Student: The target is a Micromonosporaceae Activator of HSP90 ATPase, possibly just one domain of it: MTDEEMTFRELDIVRVFEAPRELLWRAWTDPNQICKWWGPAGMHTPRSSVEIDLRPGGTFRVTMVADADGTEYPSDMRFTRLEEPSLLEFEWDGQRGLGAGKSTITFVDLGDGRTEMTNHYAGYLTDMIQSFMVVGSNQQFDKLGKFLTPGSGRPDR

The starting binder is a nanobody, numbered sequentially along its chain: QVQLVESGGGSVQPGGSLRLSCVVSGYTLSLGIYGWFRQVPGKGLEWVSGIFVVIDSTYYADSVKGRFTISQDNAKNTVYLQMNSLKPEDTAMYYCAAPRLYTSSRRPRYYWGKGTQVTVSS

Backbone model:
């Protein structure tokens, strides 16, 4: 039996949020905020697991924990490009059944208090892993949307 | 030591149903991820469905959405694929797979079963 072959793929996940780019930037880059929305439905991210050194080449580490049984899923990433408040890029080496990849997150001001966020993924995927990533990313961004809703408990500056 | 044993294949007419089972043993460093794949002779391997059991999340290829359902019974270490509204193009050898925890950065490796044949014909 031949293993499923990873191929290099690129894809976009595009979401519109009822928040200005500056709030989205902080939601992604403040360790006290990202821990509140990171991970698919059914997982949480303890604040103590978040390590962010916000500079090109800096550390971006988080650990997702399954709500049901406490299983830990660490992610060890690094920033590559940062253009506040419009572009955040990070990458990871392949590990734990996942291929190497890079995400470029862009934030575009729509001019009416809303922001269009694009997650551009480029990396090595199989069909199965791609399906898991797309579904999980959208669940995670649903949580981001809830976090950005006024009165959600997010820290302001 | 990791074994994945599929069963439940067979012959059925178009529109029929089959339920595949995959009994899992020895998978002690489990990621909680299982997949079903299929292969038509002379064609490449096609991913069919996946499950992330720790959050009970299921995933499907477009070609089977609405017709196939993946599920698991943790007490029996078994993953299932319920196949409804079967079509002749679903004819294939079906394999259960689980990713290996310590894979290379470029090629994820899977543990594979030996497969179970599904044949859909009039």
């Amino acid at each position: 039996m031949t293993d499923e072959e990873m191929t290099f793929r690129e894809l976009d996940i595009v979401r519109v949020f009822e928040a200005p780019r500056e709030l989205l930037w902080r939601a992604w880059t403040d360790p006290n905020q990202i821990c509140k929305w990171w991970g698919p439905a059914g997982m949480h991210t303890p604040r103590s697991s978040v390590e962010i050194d916000l500079r090109p080449g800096g550390t971006f580490r988080v650990t997702m924990v399954a709500d049901a049984d406490g299983t830990e899923y660490p992610s060890d990433m690094r920033f590559t490009r940062l253009e506040e408040p419009s572009l955040l890029e990070f990458e990871w080496d392949g590990q734990r059944g996942l291929g190497a990849g890079k995400s470029t997150i862009t934030f575009v001001d729509l001019g009416d208090g809303r922001t269009e966020m694009t997650n551009h993924y480029a990396g090595y995927l199989t069909d199965m892993i791609q399906s898991f990533m797309v579904v999980g990313s959208n669940q995670q961004f649903d949580k981001l949307g809830k976090f950005l809703t006024p009165g959600s408990g997010r820290p302001d500056r | 030591q990791v074994q994945l044993v599929e069963s439940g294949g067979g012959s059925v007419q178009p529109g029929g149903s089959l339920r595949l089972s995959c009994v899992v043993s020895g998978y002690t460093l489990s990621l909680g991820i299982y997949g079903w794949f299929r292969q038509v002779p002379g064609k490449g391997l096609e991913w069919v469905s996946g499950i992330f059991v720790v959050i009970d999340s299921t995933y499907y290829a477009d070609s089977v959405k609405g017709r196939f359902t993946i599920s698991q019974d943790n007490a029996k270490n078994t993953v299932y694929l319920q196949m409804n509204s079967l079509k002749p193009e679903d004819t294939a050898m079906y394999y259960c797979a689980a990713p290996r925890l310590y894979t290379s950065s470029r090629r994820p490796r899977y543990y594979w079963g030996k497969g179970t044949q599904v044949t859909v014909s009039s």

Where does it sit?

Tutor: Its CDR2 meets the target's P40–M43 loop and strand residues A66 and Y73. CDR1, CDR2 and the framework cover a target helix bearing M128 and F132, while CDR3 and the framework reach the target's N-terminus. All structures and outcomes here are computed, not measured.

Student: What does F to W at position 52 do?

Tutor: It is expected to help. This CDR2 residue keeps the target's M43 and Y73, loses F132 and gains a hydrogen bond to Y73. Tryptophan's broader ring may suit this hydrophobic patch. The variant becomes the running best.

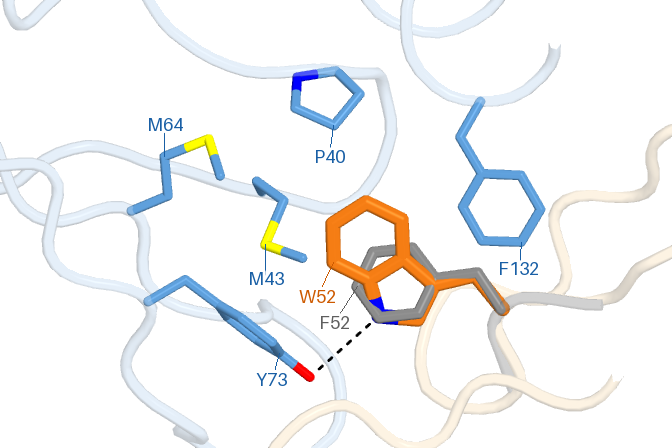
F to W at position 52 near M43, Y73 and F132, with the old side chain gray, the new orange and target residues blue. Here and below, any dashes link polar atoms that lie close in one sampled model; the text counts only contacts that most of the models share.

Student: And I to P at position 55, with R to M at 109?

Tutor: That is predicted to bind far more weakly. The pose shifts: position 55 leaves the target's P40, G42 and M43 for Q139. M109 in CDR3 gains the target's M128, but framework residues F37 and W47 lose helix contacts. Proline may distort CDR2, though neither replacement is isolated.

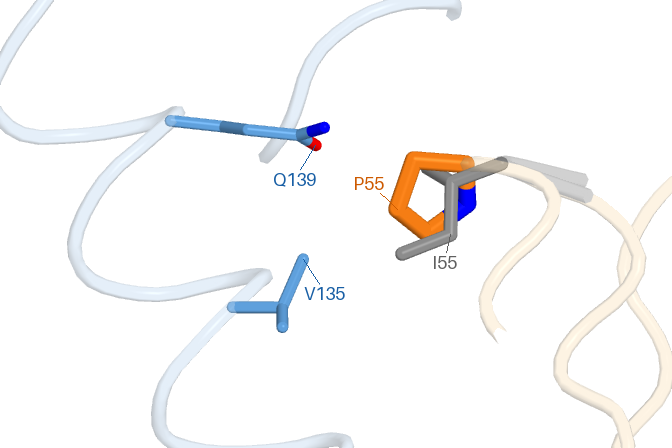
I to P at position 55 near target V135 and Q139, with the old binder laid onto the new pose.

Student: What about I to Q at position 51, Y to F at 59 and L to F at 101?

Tutor: They come out far behind in the prediction, with no reliable placement. The binder's I51 and L101 only graze the target, whereas Y59 lies against its S131, F132 and V135. Losing that hydroxyl could matter, but so could either other replacement.

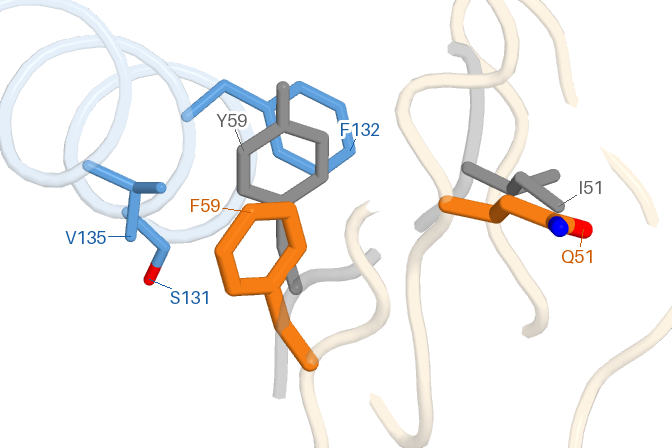
Y to F at position 59 and I to Q at 51, with target S131, F132 and V135.

Student: W to Y at position 52?

Tutor: It is expected to hurt badly, and the binder's position becomes uncertain. Tyrosine replaces the ring that meets the target's M43 and Y73. Since phenylalanine is tolerated, the hydroxyl may be what fits poorly here.

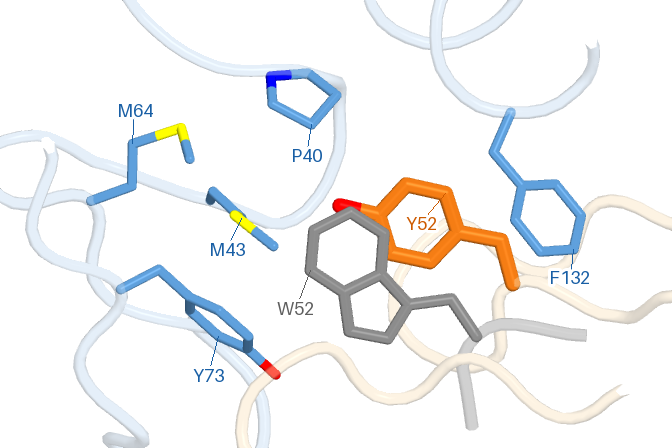
W to Y at position 52, with target M43, Y73 and F132.

Student: Suppose we take I to R at position 33, R to M at 107 and Y to T at 110.

Tutor: Binding is predicted to be much weaker, with no dependable pose. The binder's R107 only brushes the target's M6, but I33 rests on its F132, and Y110 on M128 with a backbone hydrogen bond to D3. Adding charge and removing a ring could both spoil hydrophobic packing.

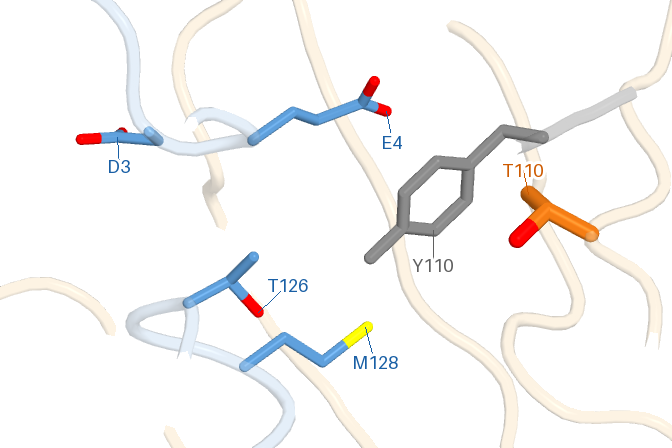
Y to T at position 110, with target D3 and M128.

Student: I to V at position 51, I to F at 55 and Y to R at 110?

Tutor: This variant falls far behind in the prediction and has no convincing placement. Position 51 is peripheral, but the others supply packing on the target's P40–M43 loop and M128. A bulky ring may crowd the former, or arginine may suit the latter poorly.

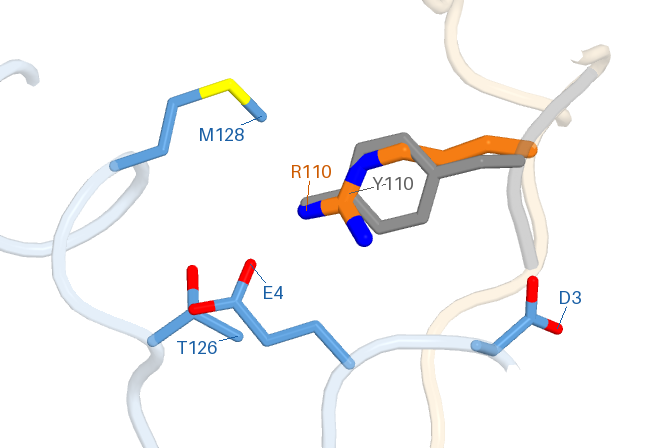
Y to R at position 110, with target D3 and M128.

Student: How about I to W at position 33, V to F at 54 and R to G at 106?

Tutor: Together they are expected to hurt greatly, leaving the pose unresolved. The binder's R106 makes little contact, while I33 meets the target's F132 and V54 its A66 and Y73. The larger rings may not fit, though the cause is unclear.

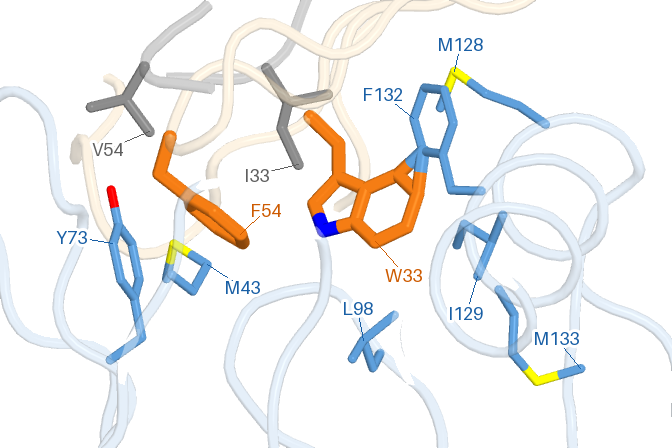
V to F at position 54 and I to W at 33, with target Y73, M128 and F132.

Student: In CDR3, what of L to D at position 101, T to Y at 103 and R to F at 106?

Tutor: The prediction is about level. All start at the interface's fringe. F106 now rests on the target's Y124, Y103 skims its G94, and D101 has no lasting contact. The added packing brings no net gain, so the running best stands.

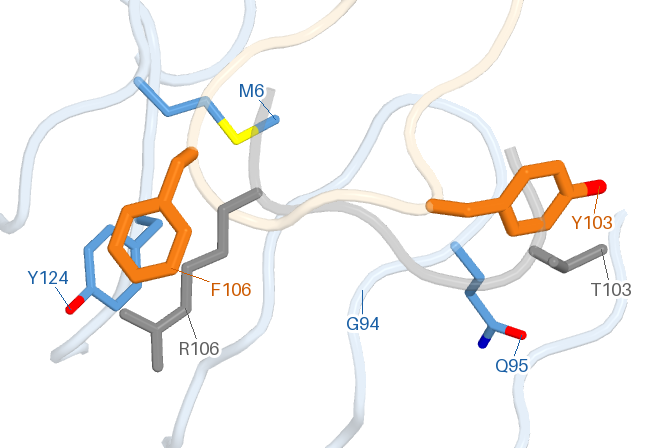
R to F at position 106 and T to Y at 103, with target G94 and Y124.

Student: I to Q at position 55, alone?

Tutor: That is predicted to bind far more weakly. Glutamine hydrogen-bonds to the target's Q139 and A41 backbone, but gives up isoleucine's packing on P40, G42 and M43. Polar bonds apparently cannot replace that hydrophobic fit.

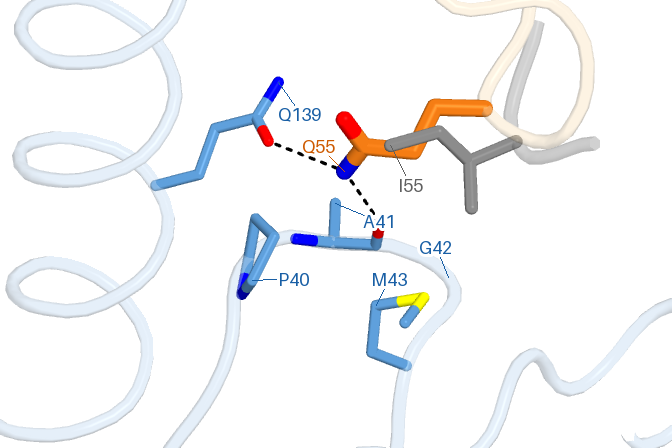
I to Q at position 55, with target P40–M43 and Q139.

Student: L to R at position 31, I to L at 33 and S to Y at 105?

Tutor: They come out ahead in the prediction and are all carried forward. In CDR1, L33 keeps the target's F132 and adds M128, while position 31 loses its faint touch on Y73. Y105 in CDR3, like the serine, only grazes the target. Leucine's shape may cover the helix better, but its share is unknown.

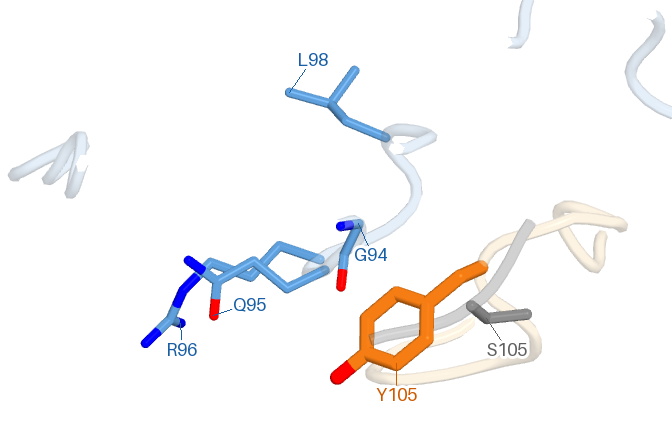
S to Y at position 105, with target G94, R96 and L98.

Student: V to I at position 54, with R to K at 106?

Tutor: The pair is predicted to bind more tightly and joins the running best. The longer I54 keeps the target's A66 and trades Y73 for A68 and D69. K106 settles against the target's G94, and the binder's Y105 forms backbone hydrogen bonds with R96 and G97. W52 loses its hydrogen bond, so that seems dispensable. Either replacement could drive the gain.

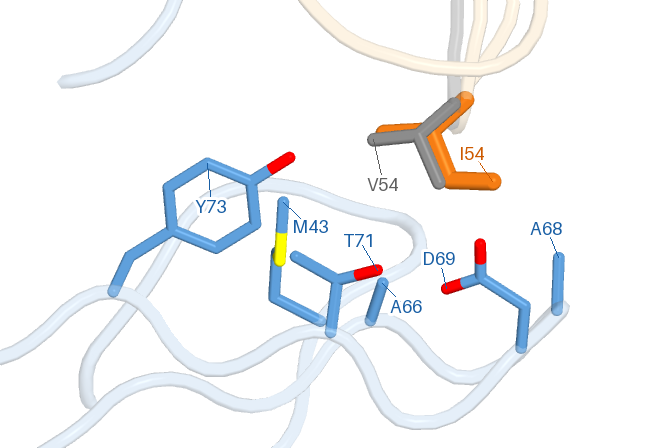
V to I at position 54, with target A66, A68, D69 and Y73.

Student: W to M at position 52?

Tutor: It is expected to hurt severely. Tryptophan now lies against the target's M43, Y73 and F132, whereas methionine just brushes M43. The binder's Y105 also loses its backbone bonds. A flexible chain probably supports the interface less well than a broad ring.

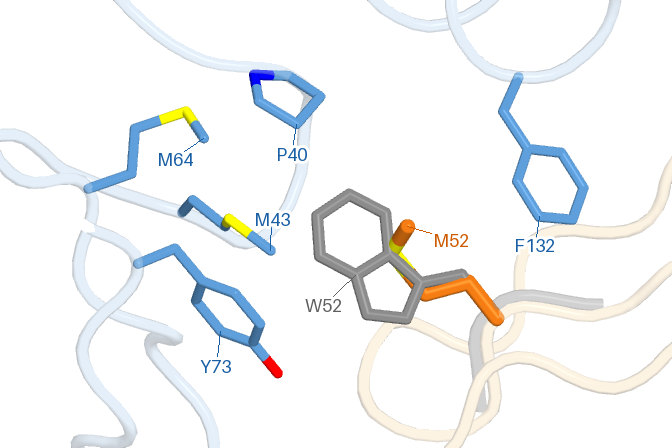
W to M at position 52, with target M43, Y73 and F132.

Student: S to D at position 104?

Tutor: It comes out behind in the prediction. Neither side chain at this CDR3 position keeps contact with the target, so the contacts don't explain the loss.

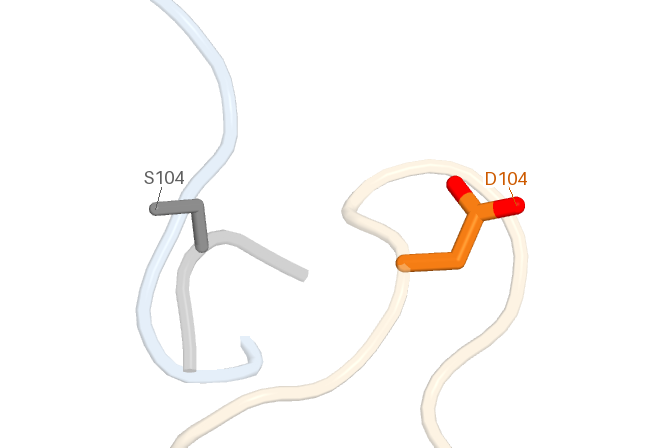
S to D at position 104, with the old binder laid onto the new pose and no target residue close enough to draw.

Student: G to V at position 50, with I to L at 55?

Tutor: Much weaker binding is predicted. V50 presses on the target's M128, but the binder's L33 loses that contact. L55 keeps the target's G42 and M43 while losing P40. Crowding at the helix, a poorer loop fit or both may be responsible.

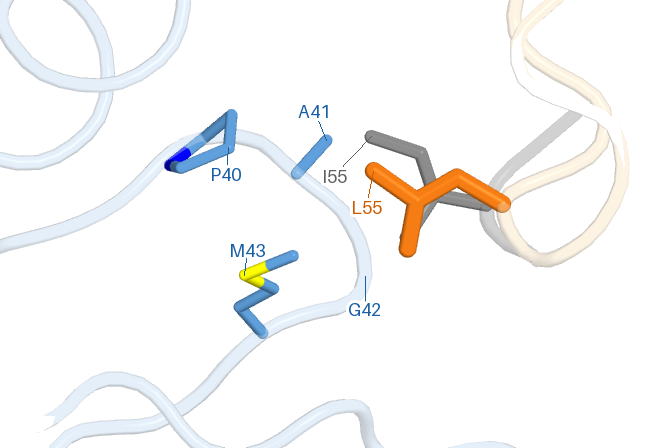
I to L at position 55, with target P40–M43.

Student: And W to M at position 52, with T to E at 103?

Tutor: That lands far behind in the prediction. M52 retains the target's Y73 and F132 but loses M43, E103 loses threonine's light touch on R96, and the binder's I55 slips off P40. Methionine's poor showing alone suggests it accounts for much of this.

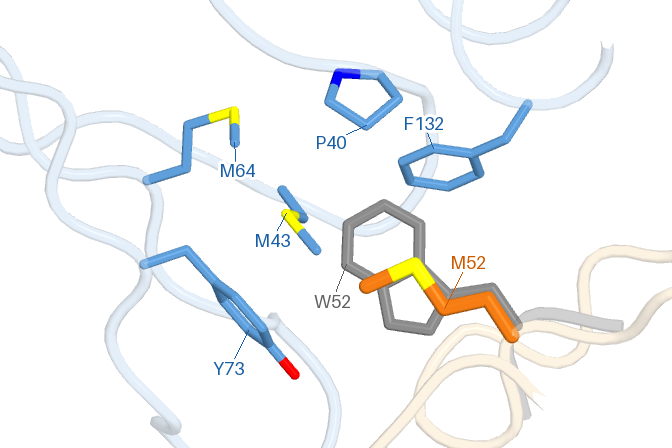
W to M at position 52, here paired with T to E at 103, with target M43, Y73 and F132.

Student: Which design is best overall?

Tutor: The one carrying R31, L33, W52, I54, Y105 and K106, which is predicted to bind far more tightly than the start: QVQLVESGGGSVQPGGSLRLSCVVSGYTLSRGLYGWFRQVPGKGLEWVSGIWVIIDSTYYADSVKGRFTISQDNAKNTVYLQMNSLKPEDTAMYYCAAPRLYTSYKRPRYYWGKGTQVTVSS

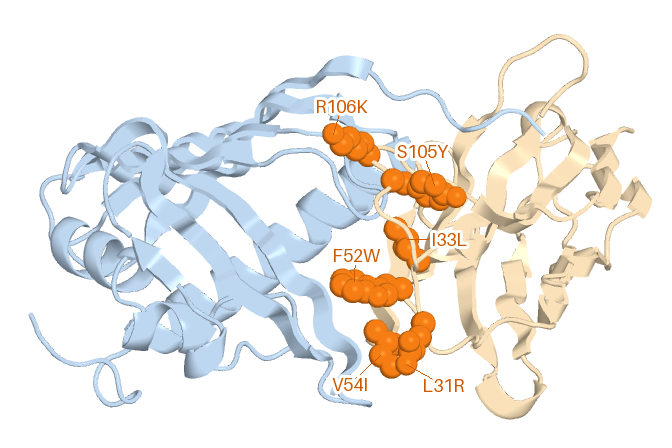
The final complex, with the target pale blue, the binder pale orange and side chains differing from the start as orange spheres.

Student: So what does this target want?

Tutor: The predictions favor closely fitted hydrophobic side chains. The clearest preferences are tryptophan at binder position 52, against the target's M43, Y73 and F132, and isoleucine at 55, against its P40–M43 loop. Grouped replacements more tentatively support leucine at 33 and isoleucine at 54. The binder's F37, W47, Y59 and Y110 cover the target helix, while CDR3 adds backbone bonds to the target's R96 and G97 and a salt bridge from its own R109 to D3.

The predictions disfavor tyrosine or methionine at binder position 52, glutamine at 55 and aspartate at 104. Large rings at 33, 54 or 55 and charge at 33 or 110 also look risky, though they appear only in combinations.